How does an antibody grip a surface where acidic and basic side chains lie side by side, mixed with small nonpolar patches and exposed backbone? A charge that suits one neighbor may repel the next, and a polar group stripped of water needs a new partner. That is the problem posed by this site on a flavodoxin-like domain-containing protein from Synergistes jonesii.

Target: MADKKTIVVYFSRTGTTEKTAKEIARLAGADICRIETVKKYPKSYLLCVAAARLEKSRGELPPLAGELPDLSGYQRVVAGFPVWWFSCPAALLSFFSNYDLDGKEILPFCRHGGGGPGKSRDVLEKACRGAEVRAVFDANKADEEELRRWLAQ

Starting antibody Fv: VH: QVQLVQSGAEVKKPGASVKVSCKASGYKFKQGLMHWVRQAPGQGLEWMGYIHFNAGYKKYAQNFQDRVTMTRDTSISTAYMELSRLRSDDTAVYYCARFIVIAENRRRTYWGQGTTVTVSS VL: DIVMSQSPSSLSASVGDRVTITCKSSQSLNSGGYDDERLAWYQQKPGKSPKLLIYWASNLNSGVPDRFSGSGSGTDFTLTISSLQPEDFATYYCQQDDDSTTFGQGTKLEIK

A model of the two together, with the target as the first chain:
Amino acid sequence: MADKKTIVVYFSRTGTTEKTAKEIARLAGADICRIETVKKYPKSYLLCVAAARLEKSRGELPPLAGELPDLSGYQRVVAGFPVWWFSCPAALLSFFSNYDLDGKEILPFCRHGGGGPGKSRDVLEKACRGAEVRAVFDANKADEEELRRWLAQ
Amino acid sequence: QVQLVQSGAEVKKPGASVKVSCKASGYKFKQGLMHWVRQAPGQGLEWMGYIHFNAGYKKYAQNFQDRVTMTRDTSISTAYMELSRLRSDDTAVYYCARFIVIAENRRRTYWGQGTTVTVSS
Amino acid sequence: DIVMSQSPSSLSASVGDRVTITCKSSQSLNSGGYDDERLAWYQQKPGKSPKLLIYWASNLNSGVPDRFSGSGSGTDFTLTISSLQPEDFATYYCQQDDDSTTFGQGTKLEIK
């Protein structure tokens, strides 16, 4: 595979998405960046679900705690997230809202509790105007070979 | 390279206010927190609060809640900390700082050079 | 605010000694749901700003000598210098950033 310069960005609450993001970064030889919000989501599943629902219903983009990477040198952005309320979390949308992504390729992957990627691609296409947003890769059951095939496209 | 450059030393009388600036250079701040930390002579580091550059969201340490105001001007990449009703025990070096996670999960910290504020009658 | 308590307040040791500094938080430092403990260790020399040594309890920051190590979880954390060098004379602080930020009161390390 020809080396397109790639960065992996991800949001993860419980570490599940993080594990997959780190594996993808290793396989792709990519830089990696964790998206952290100023306000942490509750550890309690029920409280987290409620907080995420409220965030979504209000259209809120949470402030991010860390400094954002410079994306200008990357052709591909792998975007990892848990599926929340049938879509990607607001934290990922907050991240992308800081960039002009024109001409970039967005490779989304998700982890989920069984409900699949939902409407995440549509939401990401709106958030990443000017970028080519690929179909969301469902990483729940992917092994290393499936990840390699997905990255090689 | 990222540098945090603070305003110069100040001498104040009790009851006055001081406003310290912290300008970031070599980087565009869209997200993330600017922290303010002070250190009195011979004493430890004392966190005062933070401000989020883009959103303006603030959180102040409880001991400073009623006397500190943190602001920023994003157009010049500058944060400000104002401490009012100064007392002699506010004599300290005041630092701005950023704590950043970067590529490969490495953390970098950036500290301003410090601003000495002396409060004396 | 999360209270951070360091022990000891000061310590005298000789070059080559193994030094241990402890830090205790008033609550667990992993409330964000990750496995990382939100605890950092800083070294500060007189007239200088603090230098990051260890982040997330046990990760050695880039450029820091490997004689420094961090350990601990929950509320109890330790910084260890395995073989003290003359340049390690400094004050050491723990810092949590799990909820806001706070520092321990510091440990002054003096070389005998």
């Amino acid at each position: 595979m020809a080396d397109k310069k790639t960065i992996v960005v991800y949001f993860s609450r419980t570490g599940t998405t993080e594990k997959t993001a780190k594996e993808i970064a290793r396989l792709a030889g990519a830089d990696i960046c964790r998206i952290e919000t100023v306000k942490k989501y509750p550890k309690s599943y029920l409280l987290c679900v409620a907080a995420a629902r409220l965030e979504k219903s209000r259209g809120e983009l949470p402030p991010l705690a860390g400094e954002l990477p410079d994306l200008s040198g990357y052709q591909r952005v792998v975007a990892g997230f848990p599926v929340w309320w049938f879509s990607c979390p607001a934290a990922l949308l907050s991240f992308f809202s800081n960039y002009d992504l024109d001409g970039k390729e967005i490779l989304p992957f998700c982890r989920h509790g069984g409900g699949g990627p939902g409407k995440s691609r549509d939401v990401l296409e709106k958030a990443c105007r000017g970028a080519e947003v690929r179909a969301v890769f469902d990483a729940n059951k992917a092994d290393e070979e499936e990840l390699r095939r997905w990255l090689a496209q | 390279q990222v540098q945090l450059v603070q305003s110069g030393a100040e001498v104040k009388k009790p009851g006055a206010s001081v406003k310290v600036s912290c300008k970031a250079s070599g980087y565009k701040f869209k997200q993330g927190l600017m922290h303010w930390v002070r250190q009195a002579p011979g004493q430890g580091l004392e966190w005062m609060g933070y401000i989020h550059f883009n959103a303006g969201y603030k959180k102040y340490a409880q001991n400073f809640q009623d006397r500190v105001t943190m602001t920023r001007d994003t157009s010049i990449s500058t944060a400000y900390m104002e401490l009012s009703r100064l007392r002699s025990d506010d004599t300290a070096v005041y630092y701005c700082a950023r704590f950043i996670v970067i590529a490969e999960n490495r953390r970098r910290t950036y500290w301003g050079q410090g601003t000495t504020v002396t409060v004396s009658s | 605010d999360i209270v951070m308590s360091q022990s000891p307040s000061s310590l005298s040791a000789s070059v080559g000694d193994r030094v241990t500094i402890t830090c205790k938080s008033s609550q667990s430092l992993n409330s964000g749901g990750y496995d990382d403990e939100r605890l950092a260790w800083y070294q500060q020399k007189p007239g200088k700003s603090p230098k990051l040594l260890i982040y997330w309890a046990s990760n050695l920051n880039s450029g820091v000598p490997d004689r420094f190590s961090g350990s601990g979880s929950g509320t109890d954390f330790t910084l260890t210098i395995s073989s003290l060098q003359p340049e390690d004379f400094a004050t050491y602080y723990c810092q949590q950033d799990d909820d806001s930020t706070t520092f321990g009161q510091g440990t002054k390390l003096e070389i005998k």

All structures and outcomes here come from comparing computed predictions, not from measurement. Numbering runs sequentially along each chain. Antibody residues are marked heavy or light, and all others belong to the target. The parent is the best design so far.

Problem: What does S to G at position 31 of the light chain do to binding?

Solution: It is predicted to impair binding severely, so the parent stays. Light S31, in CDR-L1, only grazes Y41 and K43, and glycine keeps no steady contact. Light N30 also loses a hydrogen bond to K43, and heavy L33 leaves V38. Heavy R98 gains a salt bridge to E67, but light D35 approaches the like-charged E18. The cost may lie in these wider shifts.

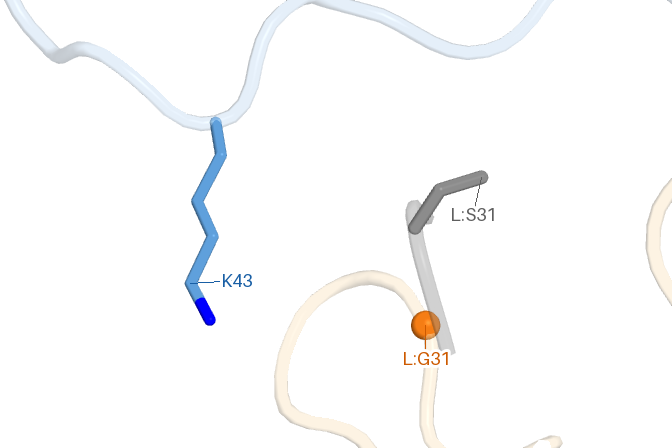
Light S to G at position 31 is shown near target K43, with the old side chain gray, the new orange and the target blue. Throughout, dashed lines are the polar contacts of just the one model drawn; some don't hold up in repeat predictions, and the text doesn't count them.

Problem: How does affinity change with Q to R at heavy position 31, Y to W at heavy position 50 and D to P at light position 98?

Solution: Predicted affinity falls sharply, and the mutant is dropped. In the parent, heavy Q31 in CDR-H1 hydrogen-bonds to N98 and the L64 backbone, heavy Y50 in CDR-H2 rests on V38, and light D98 in CDR-L3 brushes K40. The mutant cannot be placed reliably on the target, and no single substitution can be blamed.

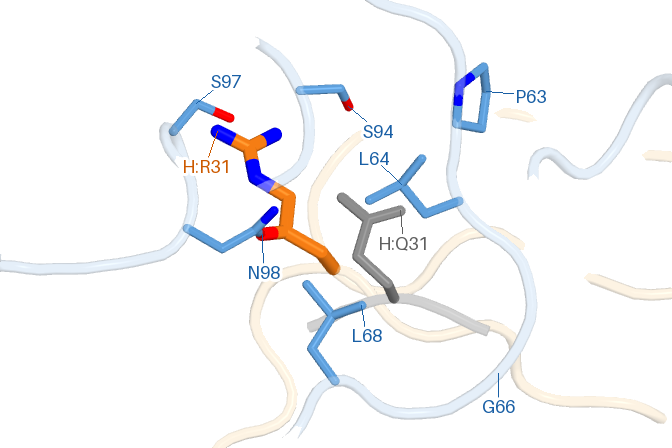
Heavy Q to R at position 31 is shown with target L64, L68 and N98.

Problem: Which binds more tightly, the parent or a mutant with N to D at light position 30?

Solution: The parent, by a wide predicted margin. Light N30 in CDR-L1 hydrogen-bonds to K43 through both backbone and side chain. Aspartate might seem a natural partner for lysine, but the mutant has no dependable modelled position, so contacts cannot explain the loss.

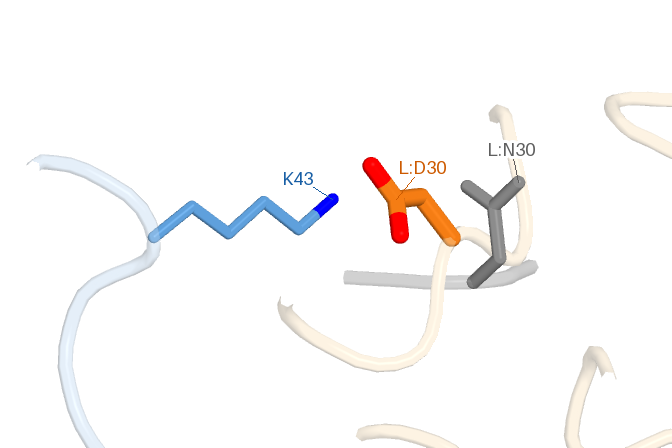
Light N to D at position 30 is shown with target K43.

Problem: If you try I to T at heavy position 102, what do you anticipate?

Solution: An improvement in predicted binding, and this mutant becomes the parent. The isoleucine, in CDR-H3, has no steady contact, and threonine only skims E67. The gains appear nearby: heavy V101 packs against R34, and heavy N105 hydrogen-bonds to Y10 and the R34 backbone. A smaller, more polar residue may let the loop settle against the target's strands.

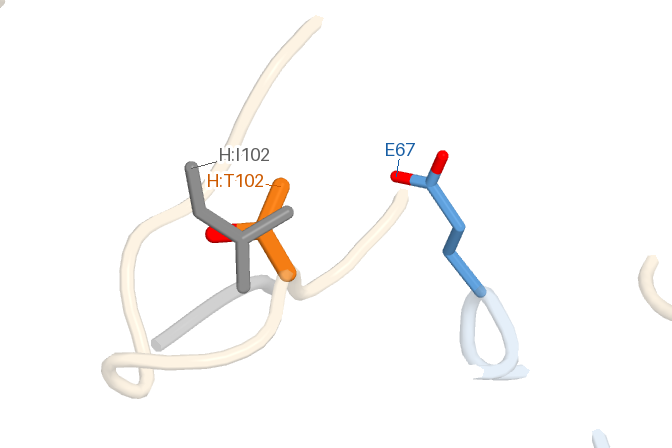
Heavy I to T at position 102 is shown with target E67.

Problem: What happens to binding with H to T at heavy position 52, N to M at light position 30 and D to M at light position 35?

Solution: Modelled binding is greatly impaired, and the parent stays. Heavy H52 in CDR-H2 lies against P63 and hydrogen-bonds to the L64 backbone. Light N30 now only grazes K43, while light D35 bonds to E18 through its backbone despite their like charges. The mutant's placement is uncertain, and the three effects cannot be separated.

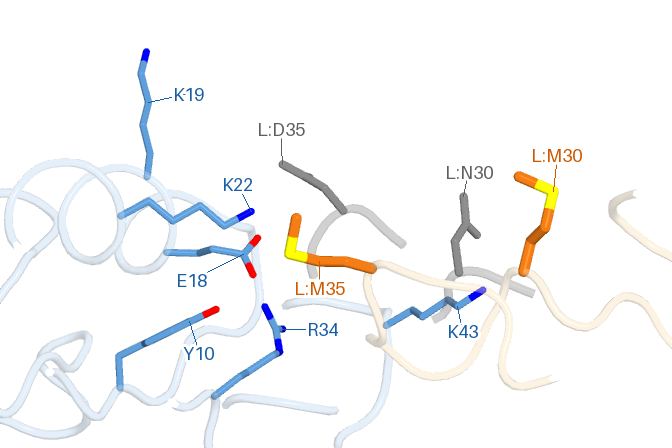
Light D to M at position 35 and N to M at position 30 are shown with target E18, K22 and K43.

Problem: How does V to P at heavy position 101 change affinity?

Solution: It lowers predicted affinity, so valine stays. Heavy V101 packs against R34 and E36 and shares a backbone hydrogen bond with E67. Proline merely brushes G66 and E67, and heavy N105 loses its hold on Y10 and R34. Proline's missing amide hydrogen and rigid ring probably disturb the fit of CDR-H3.

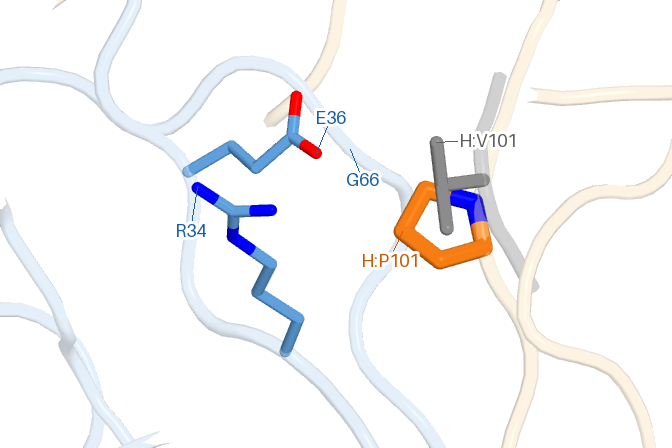
Heavy V to P at position 101 is shown with target R34, E36 and G66.

Problem: Which binds more tightly, the current parent or its mutant with S to G at light position 31?

Solution: Neither; the predictions look equivalent, and serine stays. Faint contacts with K40 and K43 vanish. Heavy A103 gains a backbone hydrogen bond and packing with E67, while heavy I100 leaves E67 and heavy G32 loses its bond to L64. This substitution is costly in the starting design, so its effect seems to depend on the surrounding interface.

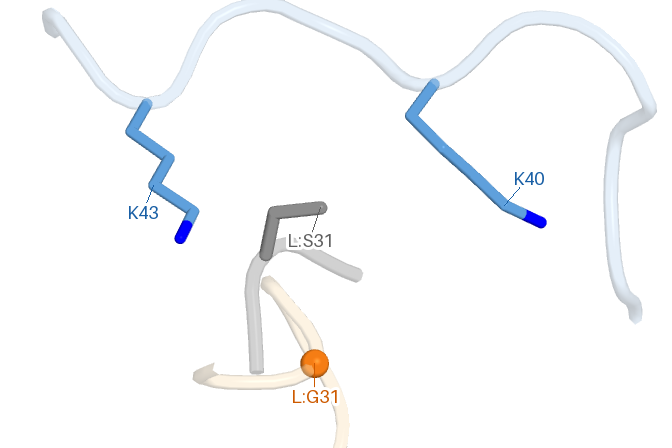
Light S to G at position 31 is shown with target K40 and K43.

Problem: What do you anticipate from A to S at heavy position 55 together with E to N at heavy position 104?

Solution: Computed binding improves, and both substitutions are carried forward. Heavy position 55, in CDR-H2, rests on P63 either way. In CDR-H3, heavy E104 holds a negative charge beside D31. Asparagine keeps the backbone pairing with I32 and adds hydrogen bonds to D31 and the I32 backbone. Trading repulsion for hydrogen bonds is the likelier explanation, although neither substitution is tested alone.

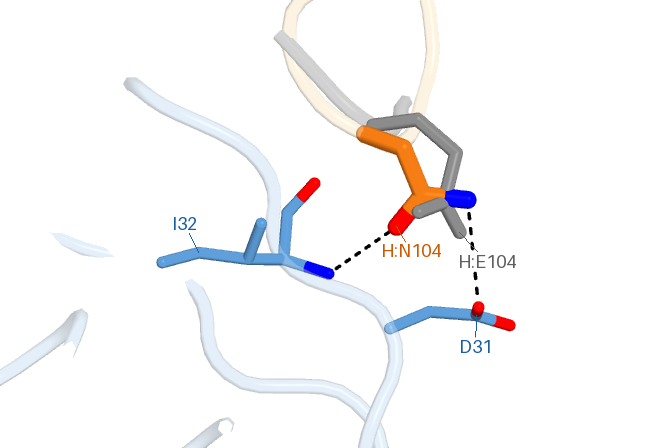
Heavy E to N at position 104 is shown with target D31 and I32.

Problem: What does N to L at heavy position 105 do to binding?

Solution: It leaves predicted binding about the same and is not adopted. Asparagine's hydrogen bonds to Y10 and R34 give way to leucine's packing against I32 and R34, and heavy V101 slips off R34. The nonpolar contact appears to roughly repay these losses.

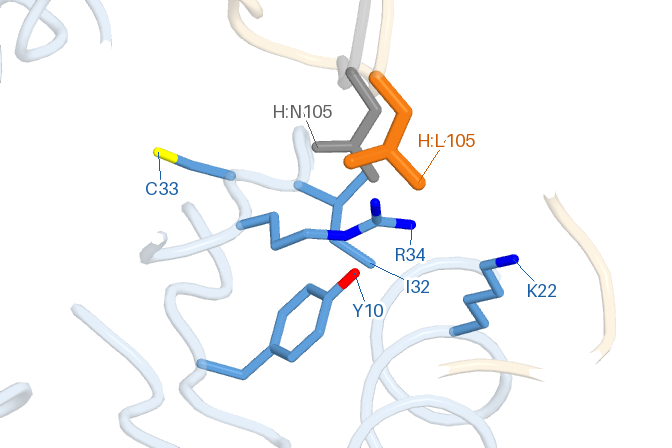
Heavy N to L at position 105 is shown with target Y10, I32 and R34.

Problem: How does affinity respond to K to L at position 30, A to L at position 103 and N to L at position 105, all in the heavy chain?

Solution: Predicted affinity rises, giving a new parent. Heavy position 30, in CDR-H1, has no steady contact before or after. Where heavy A103 just reaches I32, leucine packs against D31, and heavy L105 again trades hydrogen bonds for packing on I32 and R34. The gain comes despite heavy Q31 and G32 losing hydrogen bonds to N98 and L64, and heavy I100 leaving E67. Since heavy L105 alone is neutral, the added packing of heavy L103 is a plausible but unproven contributor.

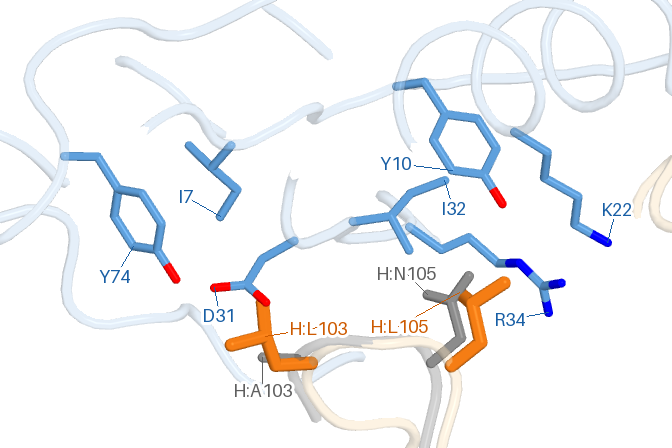
Heavy N to L at position 105 and A to L at position 103 are shown with target D31, I32 and R34.

Problem: Which binds more tightly, the parent or a mutant with Y to F at light position 34?

Solution: They are predicted to be about equal, and tyrosine stays. Light Y34 in CDR-L1 nestles among Y10, S12, E18, R34 and E36 and hydrogen-bonds to the I35 backbone. Phenylalanine loses that bond and the S12 contact, while heavy I100 returns to E67. The hydroxyl looks dispensable.

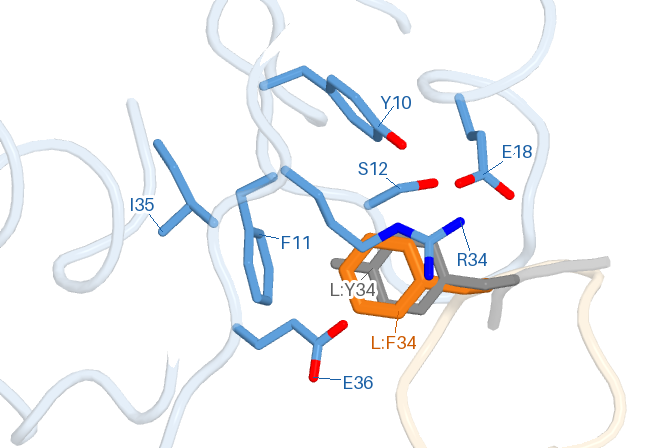
Light Y to F at position 34 is shown with target Y10, R34 and I35.

Problem: What do you expect from V to H at heavy position 101, N to Y at heavy position 104 and Y to E at light position 34?

Solution: A large decline in modelled binding, so none is kept. Heavy H101 loses the backbone bond to E67. Heavy Y104 retains most of asparagine's contacts but not the side-chain bond to I32, and heavy L103 leaves D31. Light E34 gives up the ring's packing and only skims S12, T14, G15 and the like-charged E18. Any of these may contribute, and new E67 contacts from heavy R98 and I100 do not compensate.

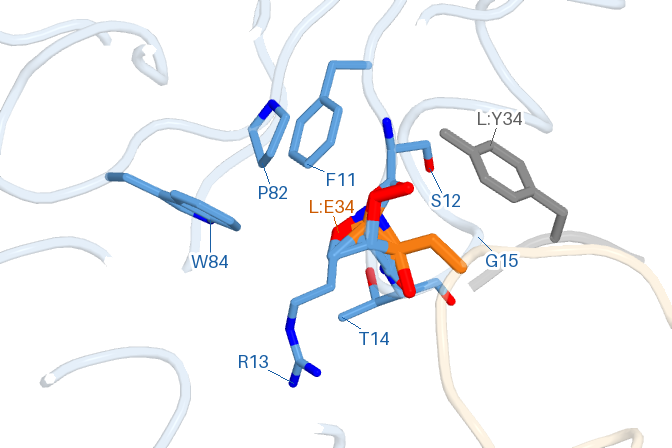
Light Y to E at position 34 is shown with target S12, T14 and G15.

Problem: What does S to Q at light position 31 do to binding?

Solution: Computed binding is essentially unchanged, and the parent stays. Serine rests against K43 here, whereas glutamine finds no steady partner. Heavy R98 gains a salt bridge to E67 and heavy I100 packs there too, perhaps offsetting the loss.

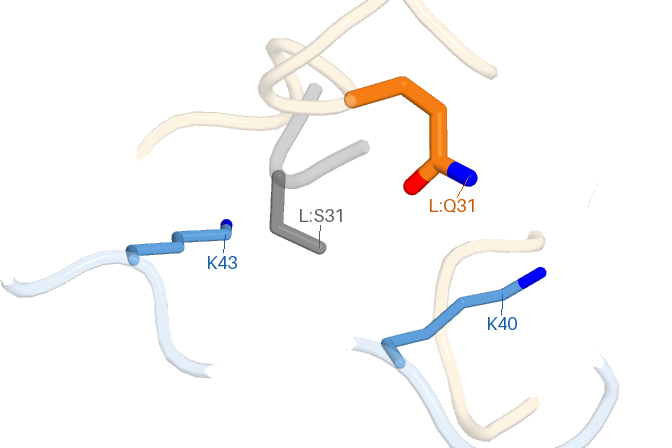
Light S to Q at position 31 is shown with target K40 and K43.

Problem: How does Y to L at light position 34 change affinity?

Solution: Little change is predicted, and tyrosine is retained. Leucine still meets S12, E18 and R34, but loses Y10, E36 and the bond to I35. Light D99 picks up K40 as light S31 leaves K43. With phenylalanine also tolerated, nonpolar bulk seems sufficient here.

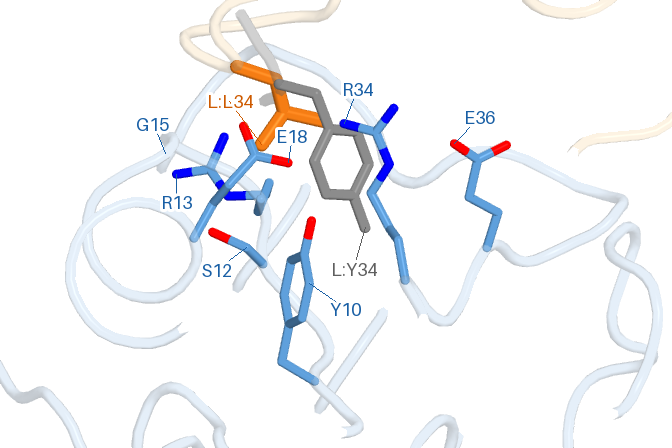
Light Y to L at position 34 is shown with target S12, E18 and R34.

The best design overall is predicted to bind far better than the start. Its substitutions are all in the heavy chain: K to L at position 30, A to S at 55, I to T at 102, A to L at 103, E to N at 104 and N to L at 105.

Final design: VH: QVQLVQSGAEVKKPGASVKVSCKASGYKFLQGLMHWVRQAPGQGLEWMGYIHFNSGYKKYAQNFQDRVTMTRDTSISTAYMELSRLRSDDTAVYYCARFIVTLNLRRRTYWGQGTTVTVSS VL: DIVMSQSPSSLSASVGDRVTITCKSSQSLNSGGYDDERLAWYQQKPGKSPKLLIYWASNLNSGVPDRFSGSGSGTDFTLTISSLQPEDFATYYCQQDDDSTTFGQGTKLEIK

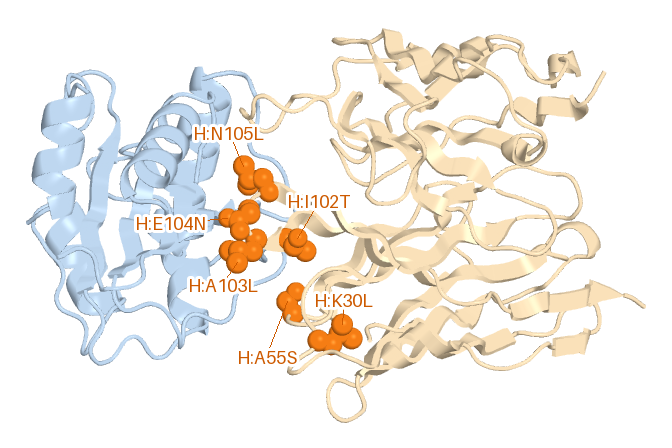
The whole final complex is shown with the target pale blue, the binder pale orange and the changed side chains as orange spheres.

The predictions favor a CDR-H3 that pairs its backbone with E67 and I32. That means valine over proline at heavy 101, small polar threonine at heavy 102, and a neutral hydrogen-bonding amide at heavy 104, flanked by leucines that pack against D31, I32 and R34. Heavy L33, Y50, H52 and Y57 cover the nonpolar patch around V38 and P63, while heavy Q31 holds L68. Light position 34 suits a large, mostly nonpolar side chain, and light D35, D36 and R38 form salt bridges with K22, R34 and E36, respectively.

The predictions argue against proline at heavy 101 and, at least in the starting design, aspartate at light 30 or glycine at light 31. More tentatively, because the evidence comes from combined substitutions, they disfavor acidic residues at heavy 104 or light 34 and disturbing heavy Q31, Y50 or H52.